Side-chain preferences of a minibinder against CutA

The starting design is an 84-residue helical minibinder against the divalent-cation tolerance protein CutA from Methanosarcinales.

Starting design: GLREALEAFVEAAVRNAEEKGEDLDDIVREGRELIEQMLRVEPSDHEARVKLVKRFYQAVRGKLANPEEFRALGFEVLDAIKAQ

Target: MIGVVYITAGSMENASEIARELVARRLAACINMFPIFSIYRWNEQVEEQNEIALLVKTDSSRLDEIIEAVRFLHTYDLPAIEFWEVKGEQEYLDWVHVNSS

Backbone model:
Amino acid sequence: MIGVVYITAGSMENASEIARELVARRLAACINMFPIFSIYRWNEQVEEQNEIALLVKTDSSRLDEIIEAVRFLHTYDLPAIEFWEVKGEQEYLDWVHVNSS
Amino acid sequence: GLREALEAFVEAAVRNAEEKGEDLDDIVREGRELIEQMLRVEPSDHEARVKLVKRFYQAVRGKLANPEEFRALGFEVLDAIKAQ
Repeated sequence: MIGVVYITAGSMENASEIARELVARRLAACINMFPIFSIYRWNEQVEEQNEIALLVKTDSSRLDEIIEAVRFLHTYDLPAIEFWEVKGEQEYLDWVHVNSS
Repeated sequence: GLREALEAFVEAAVRNAEEKGEDLDDIVREGRELIEQMLRVEPSDHEARVKLVKRFYQAVRGKLANPEEFRALGFEVLDAIKAQ
């Protein structure tokens, strides 16, 4: 299935490291990155932080490899890594598949 | 195998830190500890082994002249752990 892996990183440096590695290893066809502002609970406190979101365009068959690479490269011990399927034009989905194989 | 991959990984960290002009004492000590701790972990405990590699990677990654080579060797170590 073609979809998006959603990842958040604490800095542009770490986000860029993750993104470059995933594309270089052909685990992702394309990655969009953009700044976000996050509010979340951690250690029984509400935290607020500027972060970078990554939208990783890939095939779900690569998900385990992506999770492994991200957990290794990510500065957080428990990074957010979520996948959702997308629908779209077949030629685009085919392009994503070819470039994540 | 795993020992060879670990040694290449640690040696790459030392070479890269030296090229960047970093103090090598801490990196050499951390690399030795990584190898020693890896030998004490149950071979089937892949998660514990991966955490040791990540800890070393995260400790040294900012001190290296060529981080791309270092990352590639790190992934080779992860592959070697899975092959156990």

Every complex described here is a model, and every outcome is predicted from those models rather than measured.

The binder lays helices 3 and 4 across target Phe72 and Leu73, with its Val53, Lys54, Tyr57, Phe75 and Leu78 gathered around the Phe72 ring. Binder Lys54 and Gln58 hydrogen-bond to the target backbone where that helix runs into a loop. Binder Arg61, Arg71 and Lys82 form salt bridges with target glutamates, while binder Asp79 sits near the like charge of target Glu68. Both chains have an Arg71. Each variant is made from and compared with the reference, meaning the best design so far.

1. Phe75Tyr with Leu78His is computed to be strongly unfavorable. In the reference, both helix 4 residues touch target Phe72, and Phe75 also lies against target Glu21, Arg25, Ala69 and Leu73. The variant has no reliable placement, but adding polar groups to a largely hydrophobic contact is a plausible cost.

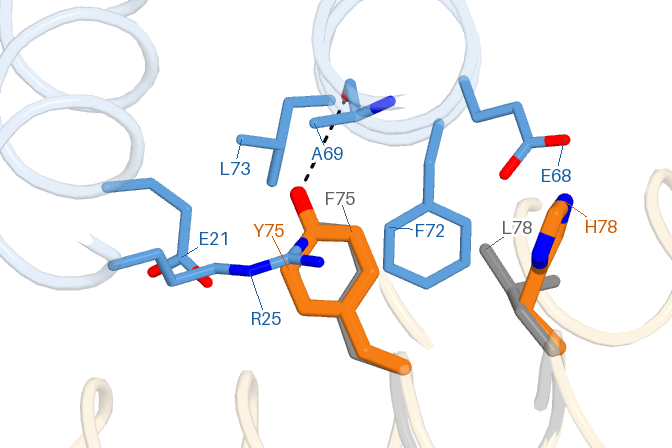
Phe75Tyr and Leu78His, with old side chains in gray, new ones in orange, and target residues including Ala69, Phe72 and Leu73 in blue. In every panel, a dashed line is a polar contact in that particular model; the text goes by what most predictions agree on, which may be fewer bonds.

2. Gln58Thr with Arg71Val is disfavored by the calculation. Binder Gln58 normally hydrogen-bonds to the backbone of target Phe72 and Leu73, and binder Arg71 pairs with target Glu17 and Glu21. The new binding geometry is uncertain, though these short, branched replacements probably cannot reach the same partners.

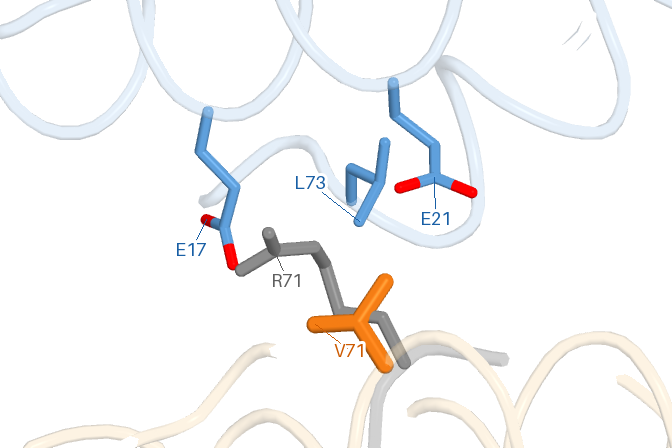
Binder Arg71Val beside target Glu17, Glu21 and Leu73.

3. Tyr57Trp is heavily disfavored. The helix 3 tyrosine does two jobs, resting its ring on target Phe72 and Leu73 and hydrogen-bonding to target Glu17. Tryptophan is larger and lacks the hydroxyl, so it may suit neither job, although the model is too uncertain to show this.

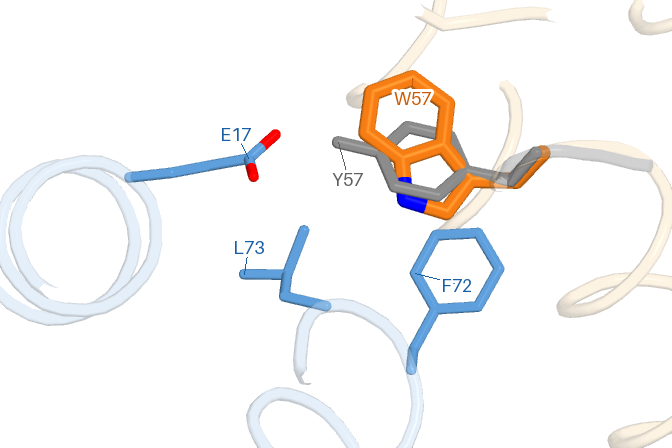
Tyr57Trp with target Glu17, Phe72 and Leu73.

4. Leu78Val is computed to be unfavorable. Valine keeps the leucine's contact from helix 4 to target Phe72 and also touches target Glu68, so no lost partner explains the result. It may fill the space less well, and beta-branched residues are generally less comfortable in helices.

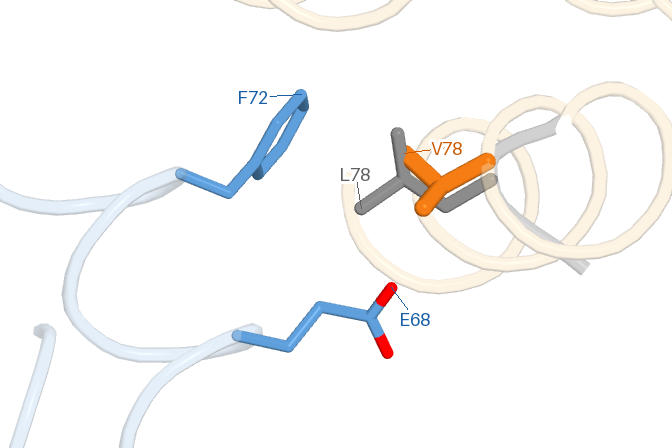
Leu78Val next to target Glu68 and Phe72.

5. For Val53Phe with Lys82Tyr, the computed effect is very unfavorable. Val53 on helix 3 touches target Phe72 in the reference, and Lys82 on helix 4 forms a salt bridge with target Glu68. No dependable complex emerges. Tyrosine cannot supply the charge and phenylalanine may crowd the target ring, but the two effects cannot be separated.

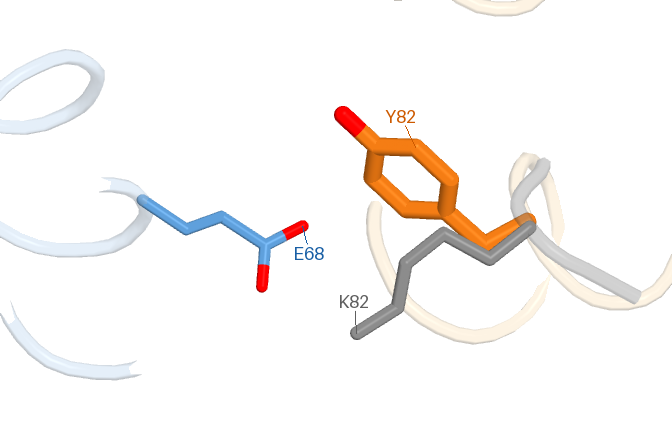
Lys82Tyr beside target Glu68.

6. Phe75Met with Leu78Tyr is disfavored. This exchanges aromatic and aliphatic character between two binder positions that contact target Phe72. The resulting arrangement is unresolved, but the outcome suggests that shape matters here as well as hydrophobicity.

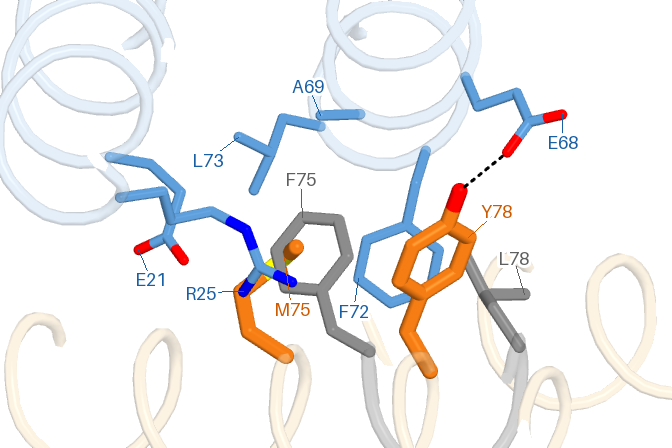
Phe75Met and Leu78Tyr among target Glu21, Arg25, Glu68, Ala69, Phe72 and Leu73.

7. Arg61His with Arg71Asn is strongly disfavored by the calculation. Binder Arg61 pairs with target Glu13 and Glu17, and binder Arg71 with Glu17 and Glu21, along one acidic helix face. The variant cannot be placed with confidence. Shorter, largely neutral side chains would presumably give up this charge complementarity.

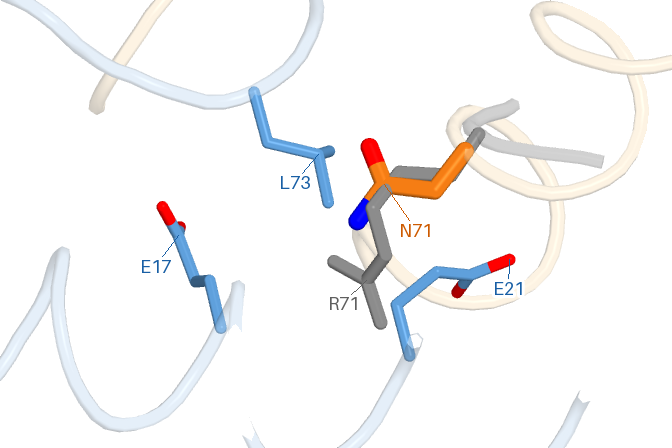
Binder Arg71Asn with target Glu17, Glu21 and Leu73.

8. Phe75Glu is computed to be highly unfavorable. There is no trustworthy model of its contacts, but the mutation replaces a ring lying against target Ala69, Phe72 and Leu73 with a carboxylate. Lost packing and repulsion from nearby target Glu21 are both likely contributors.

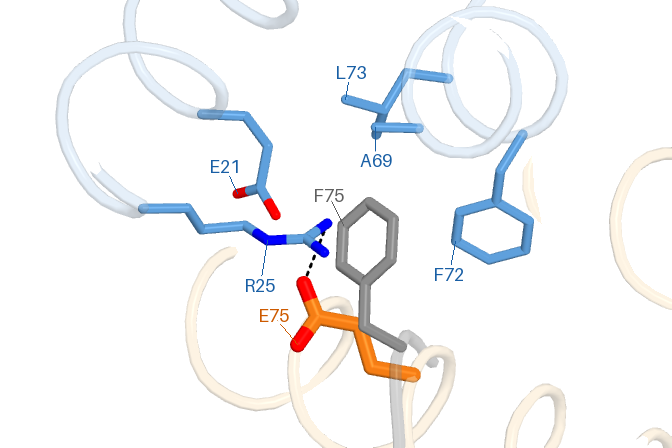
Phe75Glu amid target Glu21, Arg25, Ala69, Phe72 and Leu73.

9. Val50Phe with Val53Ala is computed to be strongly favorable. Val50 on helix 3 has no consistent target contact, whereas Phe50 lies against target Arg71 and Phe72. Ala53 only grazes Phe72, and binder Gln58 gains a contact with target Thr75. The new ring plausibly extends the interface while alanine makes room one turn away, though the gain belongs to the pair. Both mutations are carried into the new reference.

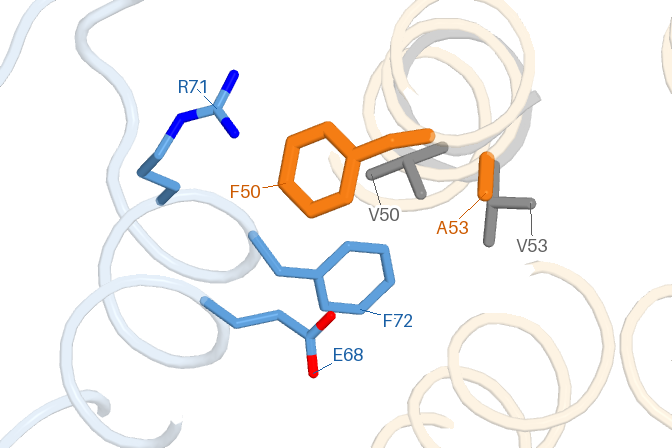
Val50Phe and Val53Ala with target Glu68, Arg71 and Phe72.

10. Phe50Leu with Lys54Gln is disfavored against this reference. Leu50 still touches target Arg71 and Phe72, and Gln54 keeps the hydrogen bonds to the backbone of target Arg71, His74 and Tyr76. Elsewhere, binder Phe9 and Ala53 settle against target Phe72 and binder Arg71 against target Glu21, but Gln58 loses its bond to the Phe72 backbone. That loss, the missing ring or the missing charge could each contribute.

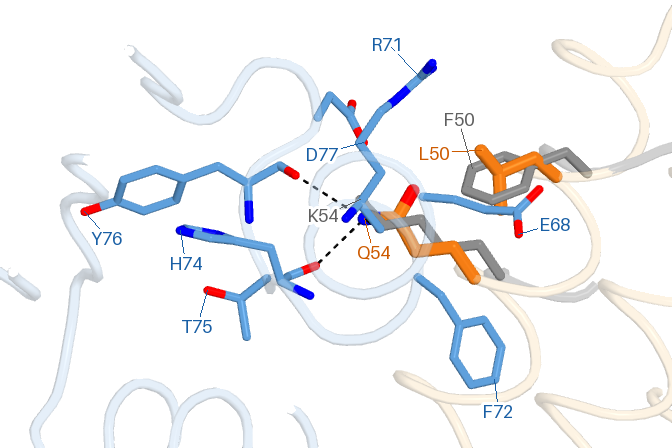
Lys54Gln and Phe50Leu near target residues including Arg71, Phe72, His74 and Tyr76.

11. Phe50Tyr with Arg71Trp comes out as very unfavorable, with no credible bound arrangement. Tryptophan cannot reproduce the binder arginine's salt bridges to target Glu17 and Glu21, which is a likely cost. The effect of adding a hydroxyl to the ring beside target Arg71 and Phe72 remains unknown.

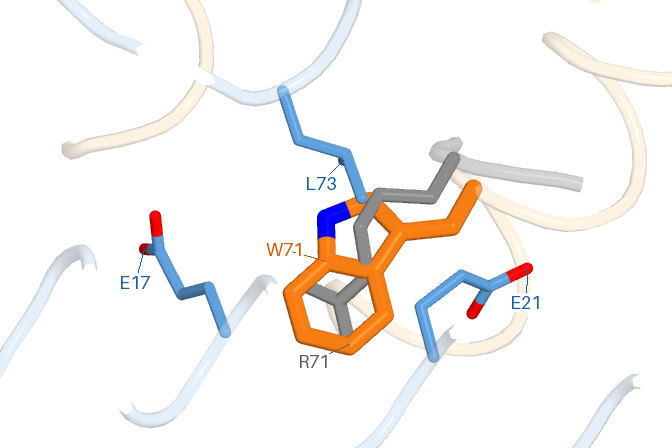
Binder Arg71Trp next to target Glu17, Glu21 and Leu73.

12. Lys54Ile with Leu78Arg is heavily disfavored by the calculation. An isoleucine side chain cannot donate the lysine's hydrogen bonds to the target backbone. Arginine brings a charge to where Leu78 meets target Glu68 and Phe72, which might suit the acid but disturb packing around the ring. The model is too uncertain to assign the loss.

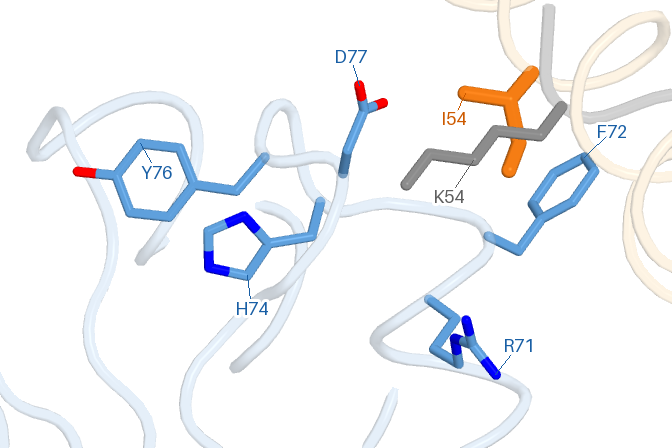
Lys54Ile with target Arg71, Phe72, His74, Tyr76 and Asp77.

13. Lys54Leu with Tyr57Asp is computed to be unfavorable by a wide margin, and its placement is unreliable. Leucine cannot make the lysine's bonds to the target backbone either. Aspartate removes the ring that covers target Phe72 and Leu73, and probably turns a hydrogen bond with target Glu17 into repulsion.

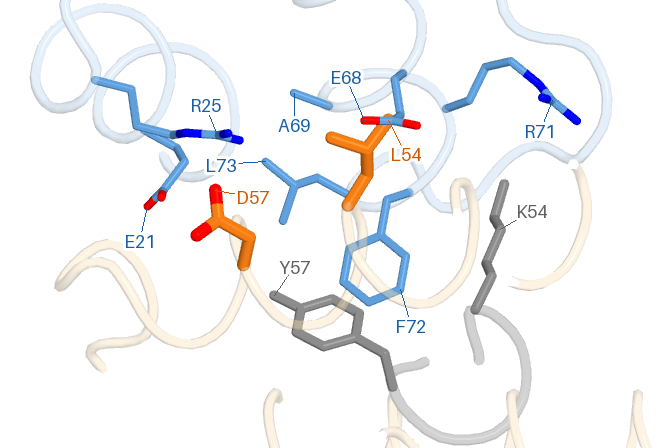
Lys54Leu and Tyr57Asp laid onto the earlier design's pose, with target residues including Arg71, Phe72 and Leu73.

14. Gly74Gln with Lys82Tyr is strongly disfavored. On helix 4, Gln74 reaches target Phe72, which glycine scarcely touches, while Tyr82 loses the salt bridge and only brushes target Glu68. Binder Arg71 gains packing against target Glu21, but binder Phe75 loses contact with target Phe72 and Leu73. The added bulk may displace better packing, although the lost charge could matter as much.

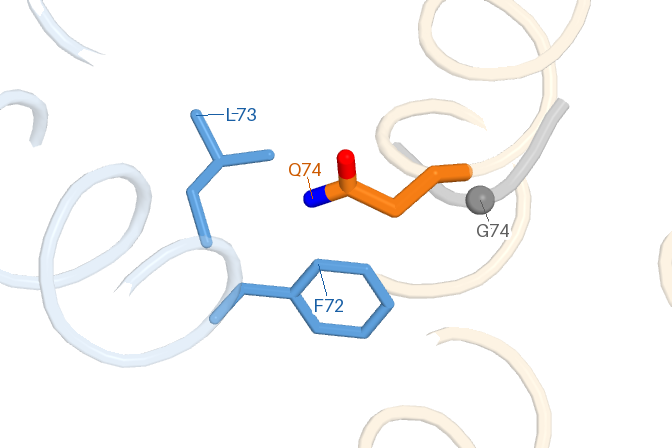
Gly74Gln beside target Phe72 and Leu73.

15. Leu39Ala is favored by the calculation. Position 39 is on binder helix 2, and neither side chain has a persistent target contact, so the interface does not explain the gain. An indirect effect on how the binder's helices fit together is possible. Ala39 joins Phe50 and Ala53 in the reference.

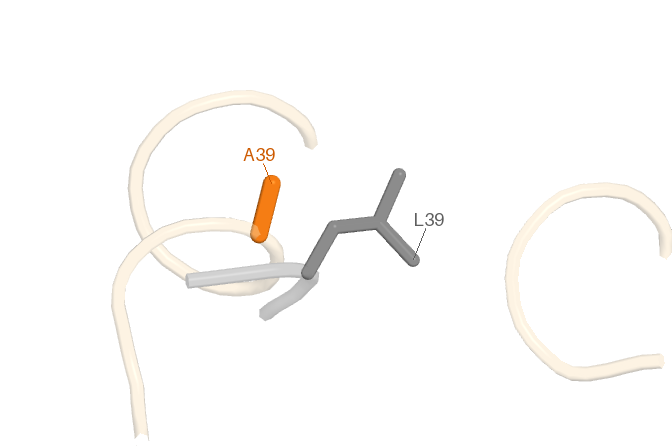
Leu39Ala, with no target residue close enough to draw.

16. Phe50His is computed to be unfavorable. Histidine touches the same target residues, Arg71 and Phe72, but is smaller and more polar. Because this mutation comes alone, it suggests that the larger, nonpolar phenyl ring itself contributes at position 50.

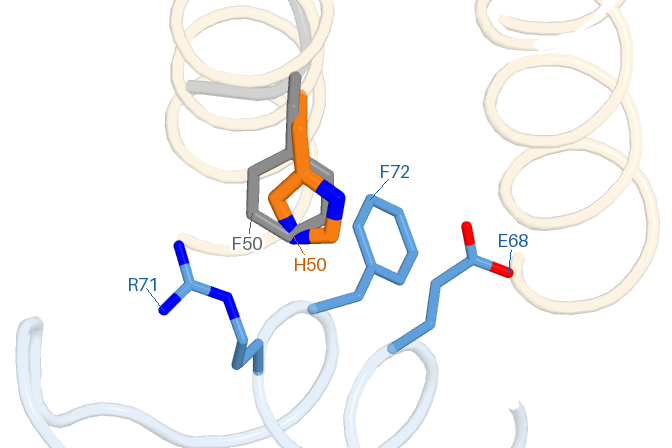
Phe50His with target Glu68, Arg71 and Phe72.

17. Val41Ala is computed to be roughly neutral. This binder loop position has no lasting contact with the target as either residue, consistent with the small difference. The reference keeps Val41.

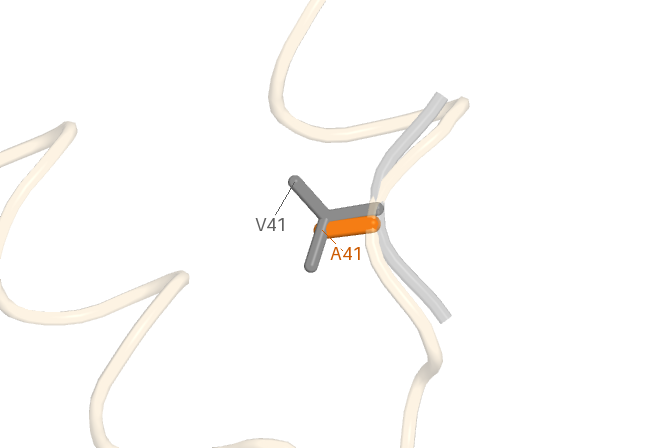
Val41Ala, with no target residue near enough to be shown.

The best design overall carries Leu39Ala, Val50Phe and Val53Ala. It is strongly favored over the start by the calculation, and its interface is modeled with confidence.

Final design: GLREALEAFVEAAVRNAEEKGEDLDDIVREGRELIEQMARVEPSDHEARFKLAKRFYQAVRGKLANPEEFRALGFEVLDAIKAQ

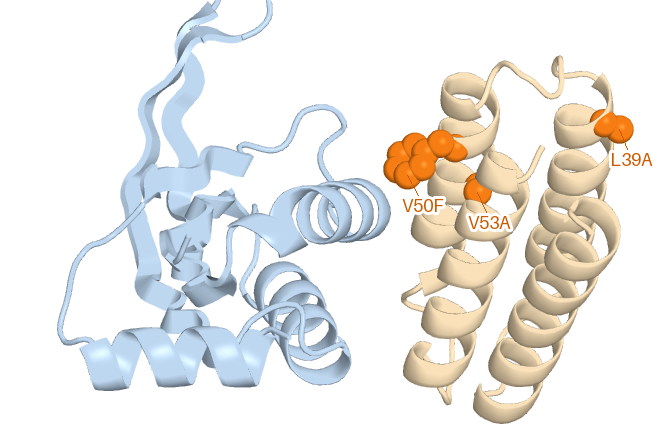
The final complex, with the target in pale blue, the binder in pale orange, and side chains that differ from the start as orange spheres.

The predictions favor a binder that encloses target Phe72 and Leu73 in well-fitted, mostly nonpolar side chains. That means phenylalanine at binder positions 50 and 75, leucine at 78, and tyrosine at 57, where the hydroxyl can also reach target Glu17. Alanine at 53 is favored together with Phe50, and alanine at 39 is favored without touching the target.

Around that center, they favor long hydrogen-bond donors and positive charges. Binder Lys54 and Gln58 engage the target backbone at the end of its helix, binder Arg61 and Arg71 cover target Glu13, Glu17 and Glu21, and binder Lys82 pairs with target Glu68. These positions are only mutated in pairs, so their individual weights are uncertain. The final model also has a salt bridge from binder Glu47 to target Arg71.

On this computed evidence, avoid polar or charged replacements around target Phe72, tryptophan at binder position 57, valine at 78, and combinations that strip away the basic side chains or the hydrogen bonds to the target backbone.